Target, a DUF3168 domain-containing protein from Roseobacteraceae: MEETLFQVLSPLGHPVVWGVFDEEQPYPQISLQQISGPGNHTLTGRGGIETARVQINVDAETYLDARDTAAQIALALEAIRNTGGIVRCYELNRRAAHSAADGDVIRRFSLDFKVRYRA

Starting nanobody binder, numbered sequentially along the chain: QVQLQESGGGLVQPGGSLRLSCAASGFTDSIIAMRWYRQAPGEEREFVAFIYVANGYANYADSVKGRFTISRDNGKNTLYLQMNSLKPEDTAVYFCVAFLYNGEKSWGQGTQVTVSS

Modelled complex:
């Protein structure tokens, strides 16, 4: 699941990471975090389809860059149809947030996705 | 493995049109997205357009928006770039690139487009 999500977002041309970036990277930046899912892999009859909730954060220098990049992410993930071990992704939520408390004013959009995938 | 071969380049007058093709062969089911890049002599490669294979989501560099259209055929093994209202600034070697689910990229050899009066 994780590798496929990373590779699907890579053609957008922005830095992508699971977790946090180790080095300074240009904006917009994309980070992924699994919020919920099964603690271990479990079989669900035939096919072994599991569900995870993944948060995707976009950090950018402007509100418009963050919003536009978030829209691109949603469209890229919508392209997944039963490929790379992922059945489909569903957007659950998209919200604006700020990270000004961490120093420079950075604009953030956060997306929550439900990811259905084959174990 | 995916192999790419570009075609359709040539000489055209300003204001003219060309249609580039990029034929894909091999494990084409592994392709996530495809891009067109271009490179003029002495310049770095420039992004032109991309398309996501499964849903057709496409986007363009600002310099070509409204003039160029990226698409794929019904067989989904050939990528196209329709280039309209061509300008001398569009003169470059055009490359197609496939992004694969395993993280690999496949490049074509390029096709020359020259826009000159």
């Amino acid at each position: 699941m994780e590798e496929t999500l990373f590779q699907v977002l890579s053609p957008l041309g922005h830095p992508v990471v699971w977790g946090v970036f180790d080095e300074e990277q240009p904006y917009p930046q994309i980070s992924l975090q699994q919020i919920s899912g099964p603690g271990n892999h479990t079989l669900t009859g035939r096919g072994g389809i599991e569900t995870a909730r993944v948060q995707i954060n976009v950090d950018a220098e402007t509100y418009l860059d963050a919003r536009d990049t978030a829209a691109q992410i949603a469209l890229a993930l919508e392209a997944i149809r039963n490929t790379g071990g992922i059945v489909r992704c569903y957007e659950l939520n998209r919200r604006a947030a700020h990270s000004a408390a961490d120093g420079d004013v950075i604009r953030r959009f956060s997306l929550d996705f439900k990811v259905r995938y084959r174990a | 493995q995916v192999q790419l071969q570009e075609s359709g380049g040539g000489l055209v007058q300003p204001g003219g049109s060309l249609r580039l093709s990029c034929a894909a062969s091999g494990f084409t089911d592994s392709i996530i997205a495809m891009r067109w890049y271009r490179q003029a002599p002495g310049e770095e490669r420039e992004f032109v357009a991309f398309i996501y294979v499964a849903n057709g989501y496409a986007n363009y560099a600002d310099s070509v928006k409204g003039r160029f259209t990226i698409s794929r055929d019904n067989g989904k093994n050939t990528l196209y770039l329709q280039m309209n209202s061509l300008k001398p600034e569009d003169t470059a070697v055009y490359f197609c690139v496939a992004f694969l689910y395993n993280g690999e990229k496949s490049w074509g050899q390029g096709t020359q487009v020259t826009v000159s009066s």

All structures and changes in binding described here came from computational prediction, and none was measured experimentally.

## Candidate 1: Tyr52→Trp

The edit Tyr52→Trp enlarged a CDR2 residue of the binder that lay against the target's Val8, Pro11, Leu12, Ala76 and Ala79 and hydrogen-bonded to the Val8 backbone. Predicted affinity decreased sharply, and the starting design remained the parent. The candidate could not be placed reliably on the target. Tryptophan is bulkier and lacks the tyrosine hydroxyl, so it probably could not reproduce the fit among these helical residues.

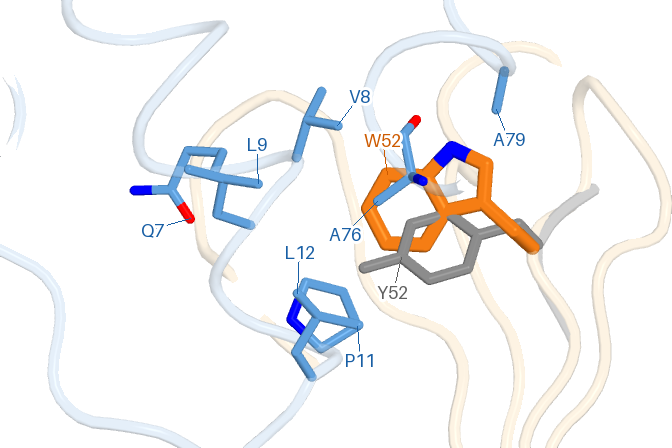
Tyr52→Trp superposed on the parent's pose near target Val8, Pro11, Leu12, Ala76 and Ala79, with the old side chain gray, the new one orange and target residues blue. Dashes in these pictures mark polar contacts in a single prediction; only those that persist from model to model count as bonds in the text.

## Candidate 2: Arg35→Ser

In the binder's CDR1, Arg35 donated a hydrogen bond to the backbone of target Pro11. The edit Arg35→Ser was predicted to be neutral and was not retained. Serine made no persistent contact with the target, presumably being too short to reach it. The arginine's bond therefore seemed to provide little net benefit.

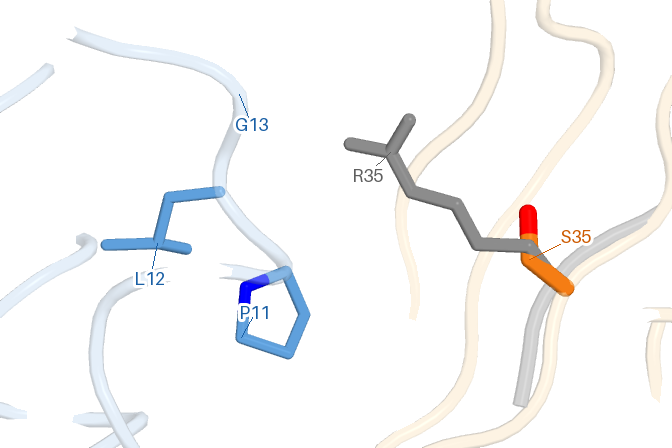
Arg35→Ser beside target Pro11, Leu12 and Gly13.

## Candidate 3: Tyr101→Met

Tyr101→Met replaced a CDR3 side chain that rested on the target's Thr4, Val8 and Thr83 and also hydrogen-bonded to Thr83. The candidate came out level with the parent in the prediction, so tyrosine was kept. Methionine maintained only the packing against Thr83. A flexible nonpolar chain apparently sufficed here, without the ring or its hydrogen bond.

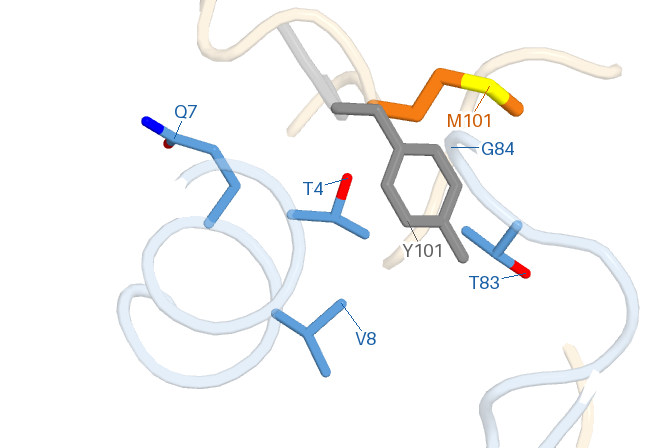
Tyr101→Met with target Thr4, Val8 and Thr83.

## Candidate 4: Ile32→Arg

The binder's Ile32, in CDR1, packed against Gln7 and Val8 on a target helix. Ile32→Arg produced a large predicted loss and was discarded. No dependable binding pose emerged. A long, charged side chain was probably a poor substitute for a compact hydrocarbon next to Val8, where its charge would be hard to solvate.

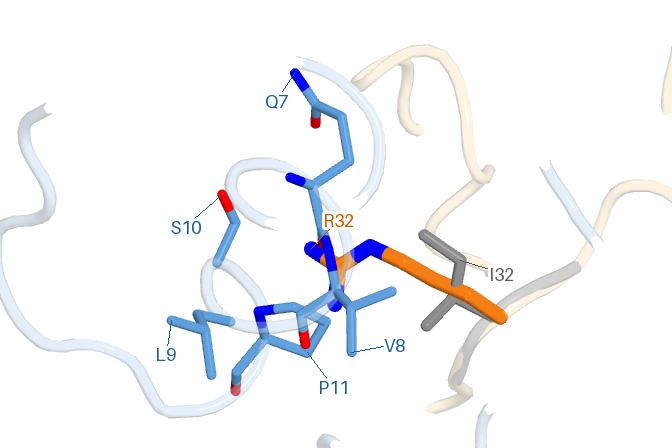
Ile32→Arg overlaid on the parent's pose, alongside target Gln7, Val8 and Pro11.

## Candidate 5: Tyr57→Val

Tyr57→Val shortened a CDR2 residue that lay across the target's helical residues Gln72 and Leu75. This edit was predicted to be strongly deleterious, and the parent was unchanged. The position of the binder on the target became uncertain. Valine, although hydrophobic, likely lacked the reach and broad face needed to cover both target side chains.

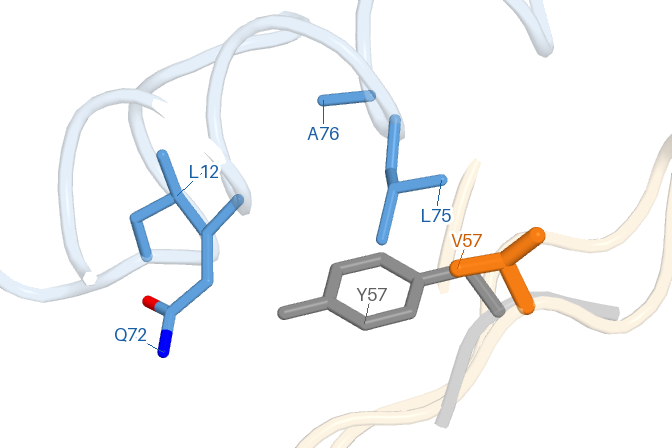
Tyr57→Val near target Gln72 and Leu75.

## Candidate 6: Asn59→Asp

Asn59, in the binder's CDR2, only grazed target Gln72. With Asn59→Asp, predicted affinity was essentially unchanged, and the edit was not carried forward. Asp59 formed a hydrogen bond to Gln72, and the binder's Tyr57 gained one to the same residue. A carboxylate is a good acceptor for a glutamine amide, but the new bonds may only have replaced comparable ones with water.

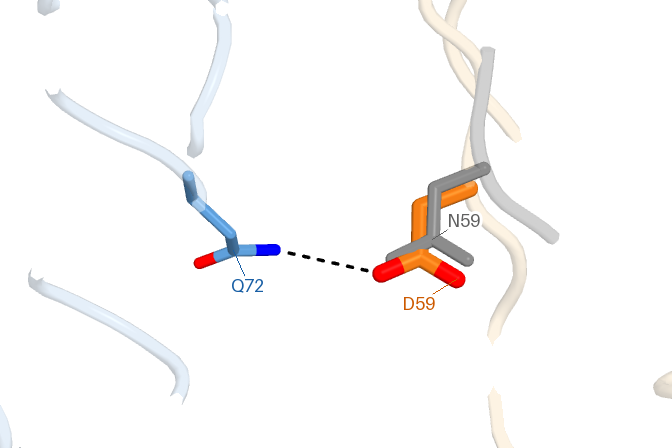
Asn59→Asp and target Gln72.

## Candidate 7: Arg35→Lys

Arg35→Lys preserved the positive charge of the CDR1 residue that hydrogen-bonded to the target's Pro11 backbone. The candidate came out ahead in the prediction and became the parent. Lys35 kept that bond and also packed against Pro11, while the binder's Tyr101 lost its hydrogen bond to target Thr83. Since serine had done as well as arginine without the backbone bond, the advantage plausibly came from the slimmer lysine chain settling against the proline.

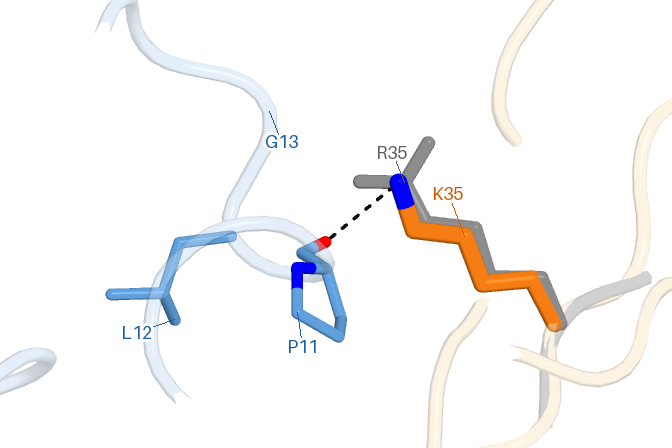
Arg35→Lys next to target Pro11, Leu12 and Gly13.

## Candidate 8: Tyr101→Ile

In the new parent, the binder's Tyr101 still contacted target Thr4, Val8 and Thr83, now through packing alone. Tyr101→Ile gave a predicted gain and was carried forward together with Lys35. Isoleucine touched Thr4 and Thr83 but no longer Val8, so the contacts alone did not explain the result. Its compact, branched chain may have nestled against the threonine methyl groups better than a tyrosine ring or a flexible methionine.

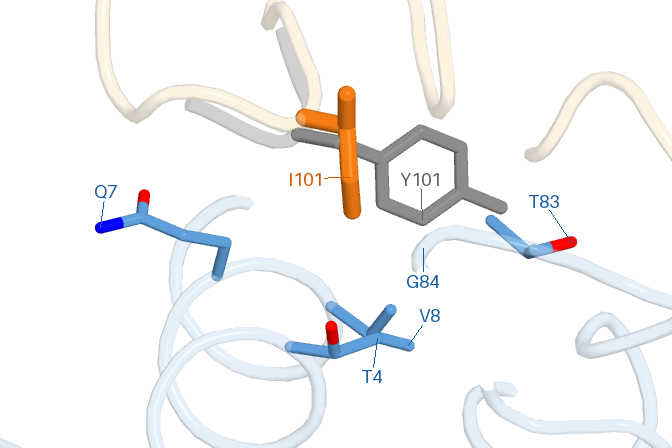
Tyr101→Ile among target Thr4, Val8 and Thr83.

## Candidate 9: Tyr57→Asn

Tyr57→Asn put a small polar amide in place of the CDR2 ring that covered target Gln72 and Leu75. Predicted affinity decreased markedly, so the edit was dropped. Asn57 retained contact with Leu75 but not Gln72, and the binder's Tyr52 stopped packing against target Val8. As with valine, the side chain was probably too small, and its loss of coverage seemed to unsettle the nearby interface.

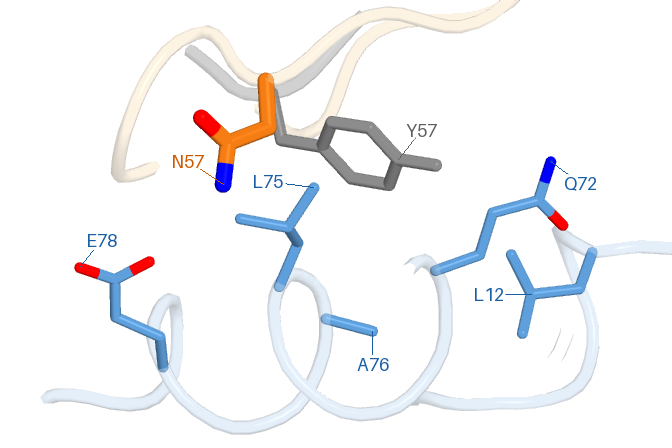
Tyr57→Asn with target Leu12, Gln72 and Leu75.

## Candidate 10: Leu100→Phe

The binder's Leu100, in CDR3, had no consistent contact with the target. Leu100→Phe brought neither a predicted gain nor a loss, and leucine stayed in the parent. Phenylalanine made only marginal contact with target Gln7. This position likely lay too far from the target surface for a larger hydrophobic group to bury much area.

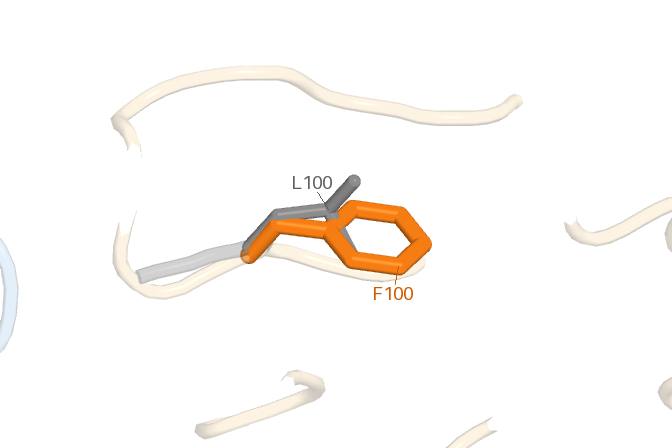
Leu100→Phe, with no target residue near enough to be drawn.

## Candidate 11: Ile101→Ser

Ile101→Ser introduced a small hydroxyl-bearing side chain where the binder's CDR3 packed against target Thr4 and Thr83. The candidate came out far behind in the prediction, and Ile101 was kept. Its placement on the target was unreliable. Tyrosine, methionine and isoleucine had all supplied substantial nonpolar surface here, which suggested that the site needed hydrophobic bulk more than a hydrogen-bonding partner.

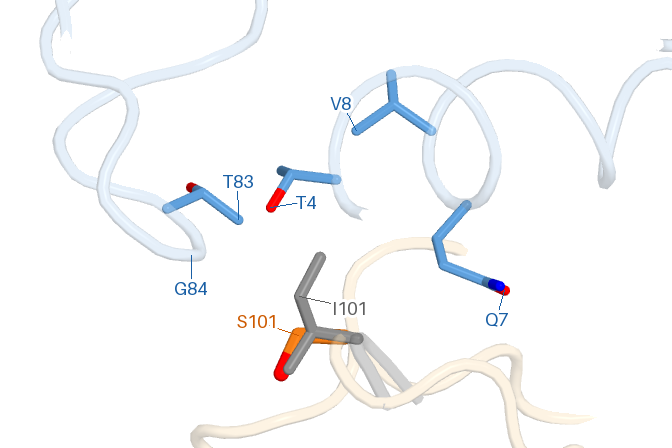
Ile101→Ser in the vicinity of target Thr4, Val8 and Thr83.

## Candidate 12: Tyr57→Leu

Tyr57→Leu exchanged the CDR2 aromatic residue spanning target Gln72 and Leu75 for a sizeable aliphatic one. A large predicted loss followed, and the parent was retained. Leu57 reached only Leu75, and the binder's Tyr52 lost contact with target Ala79. Taken with valine and asparagine, this implied that hydrophobicity alone was insufficient. The long, flat tyrosine probably both reached Gln72 and helped keep Tyr52 seated.

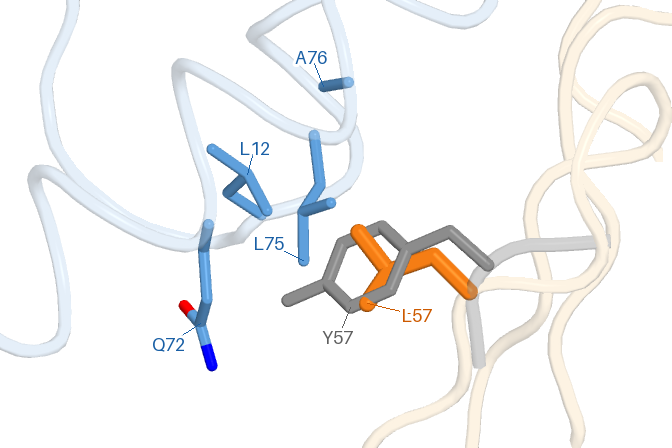
Tyr57→Leu beside target Gln72, Leu75 and Ala76.

## Candidate 13: Phe50→Leu

Phe50, in the binder's CDR2, rested against target Leu12. The prediction rated Phe50→Leu as neutral, and the edit was not adopted. Leucine preserved the Leu12 contact and also touched target Pro11. This nonpolar patch appeared to accept either an aromatic or an aliphatic partner, with the added contact perhaps making up for the smaller side chain.

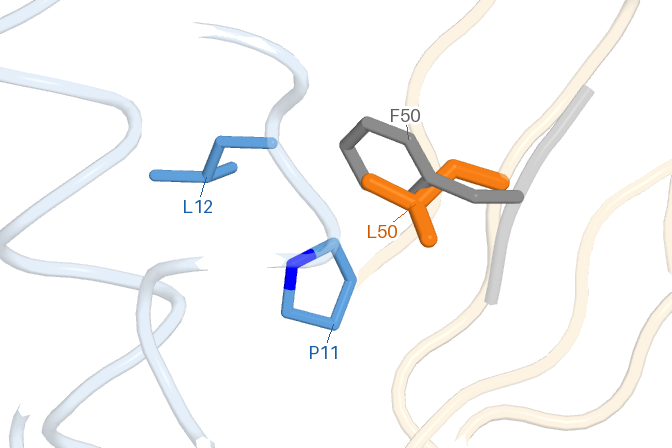
Phe50→Leu with target Pro11 and Leu12.

## Candidate 14: Ala54→Gly

Ala54→Gly removed a CDR2 methyl group that packed against target Ala79. Predicted affinity increased, and this candidate, which also carried Lys35 and Ile101, became the parent. Gly54 only brushed Ala79, so added contact could not account for the gain. Glycine may have relieved crowding against the target helix or allowed the loop a more favorable backbone conformation.

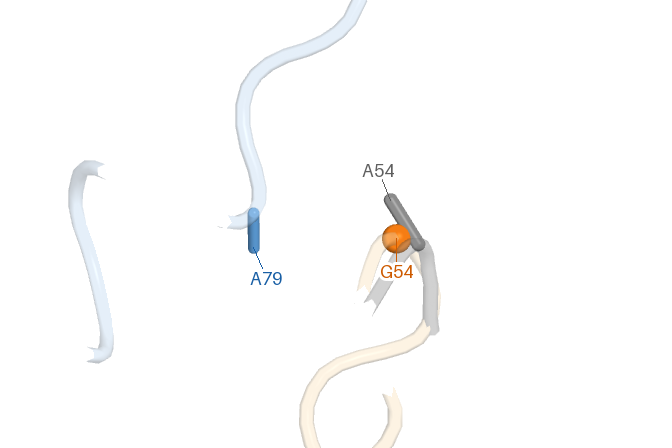
Ala54→Gly and target Ala79.

## Candidate 15: Tyr52→Lys

The binder's Tyr52 still hydrogen-bonded to the target's Val8 backbone and sat among Val8, Pro11, Leu12, Ala76 and Ala79. Tyr52→Lys was predicted to be highly deleterious and was set aside. The prediction did not settle on a trustworthy pose. Lysine can donate a hydrogen bond, but it would bring a charge into a nonpolar site without the ring's packing surface. Together with tryptophan, it pointed to a need for tyrosine's particular shape and chemistry.

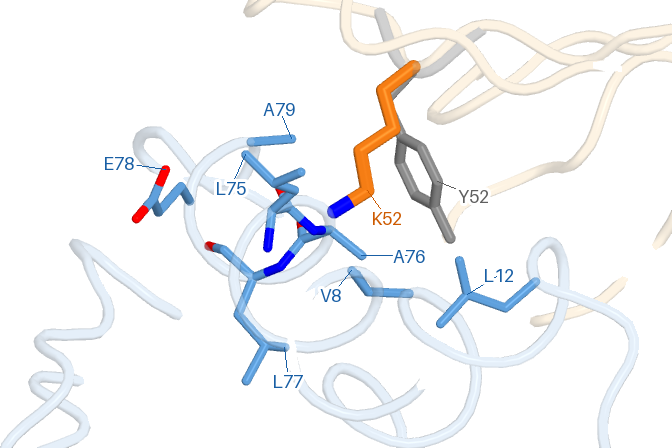
Tyr52→Lys superposed on the parent's pose, near target Val8, Leu12, Ala76 and Ala79.

## Candidate 16: Phe99→Lys

In the binder's CDR3, Phe99 lay against target Pro11. Phe99→Lys lowered predicted affinity substantially, so phenylalanine was kept. No well-defined complex was obtained. Aromatic rings stack favorably on proline, and a flexible, charged chain probably could not replace that interaction, even though lysine had suited the same proline from binder position 35.

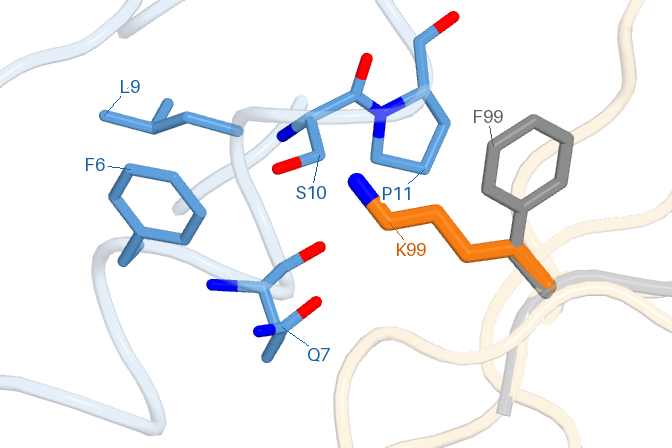
Phe99→Lys overlaid on the parent's pose, with target Gln7, Ser10 and Pro11.

## Candidate 17: Gly54→Val

Gly54→Val added a branched side chain at the CDR2 position that only skimmed target Ala79. The candidate fell well behind the parent in the prediction and was not retained. Val54 packed against target Ala79 and Arg81, but the binder's Ile101 lost its contact with target Thr4. The added bulk may have shifted the binder or strained the loop, consistent with the predicted preference for glycine over alanine, and alanine over valine.

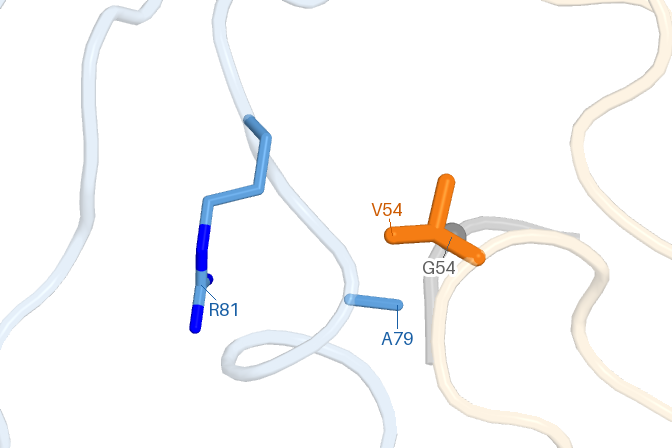
Gly54→Val next to target Ala79 and Arg81.

## Final design and target preferences

The best design was candidate 14, which combined Arg35→Lys, Tyr101→Ile and Ala54→Gly. It came out far ahead of the starting nanobody in the prediction, and its interface was modelled with confidence.

Final sequence: QVQLQESGGGLVQPGGSLRLSCAASGFTDSIIAMKWYRQAPGEEREFVAFIYVGNGYANYADSVKGRFTISRDNGKNTLYLQMNSLKPEDTAVYFCVAFLINGEKSWGQGTQVTVSS

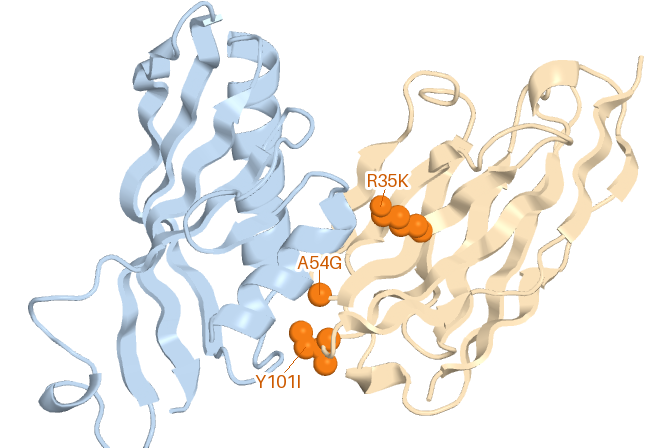
The whole final complex, with the target pale blue, the binder pale orange and side chains that differ from the start shown as orange spheres.

The predictions favored close, mostly nonpolar packing on the target's helical surface formed by Val8, Pro11, Leu12, Leu75, Ala76 and Ala79. At its center, the binder's Tyr52 combined ring packing with a hydrogen bond to the target backbone. Tyr57 covered target Gln72 and Leu75, Phe99 met Pro11, and Ile32 met Gln7 and Val8. Every replacement tried at these binder positions gave a large predicted loss. The binder's Ala33 contacted Pro11, and Asn55 packed against Ala79 while bonding to the Leu75 backbone, but neither was varied.

Around this core, the predictions favored lysine at binder position 35 to both pack against and hydrogen-bond to Pro11, a compact hydrophobic residue at 101 against Thr4 and Thr83, and glycine at 54 beside Ala79. Position 50 accepted phenylalanine or leucine, while the edits at 59 and 100 made little difference. The predictions disfavored positive charge at 32, 52 or 99, a larger ring at 52, smaller nonaromatic residues at 57, a small polar residue at 101 and added bulk at 54. Additional contacts or hydrogen bonds did not by themselves ensure a predicted gain.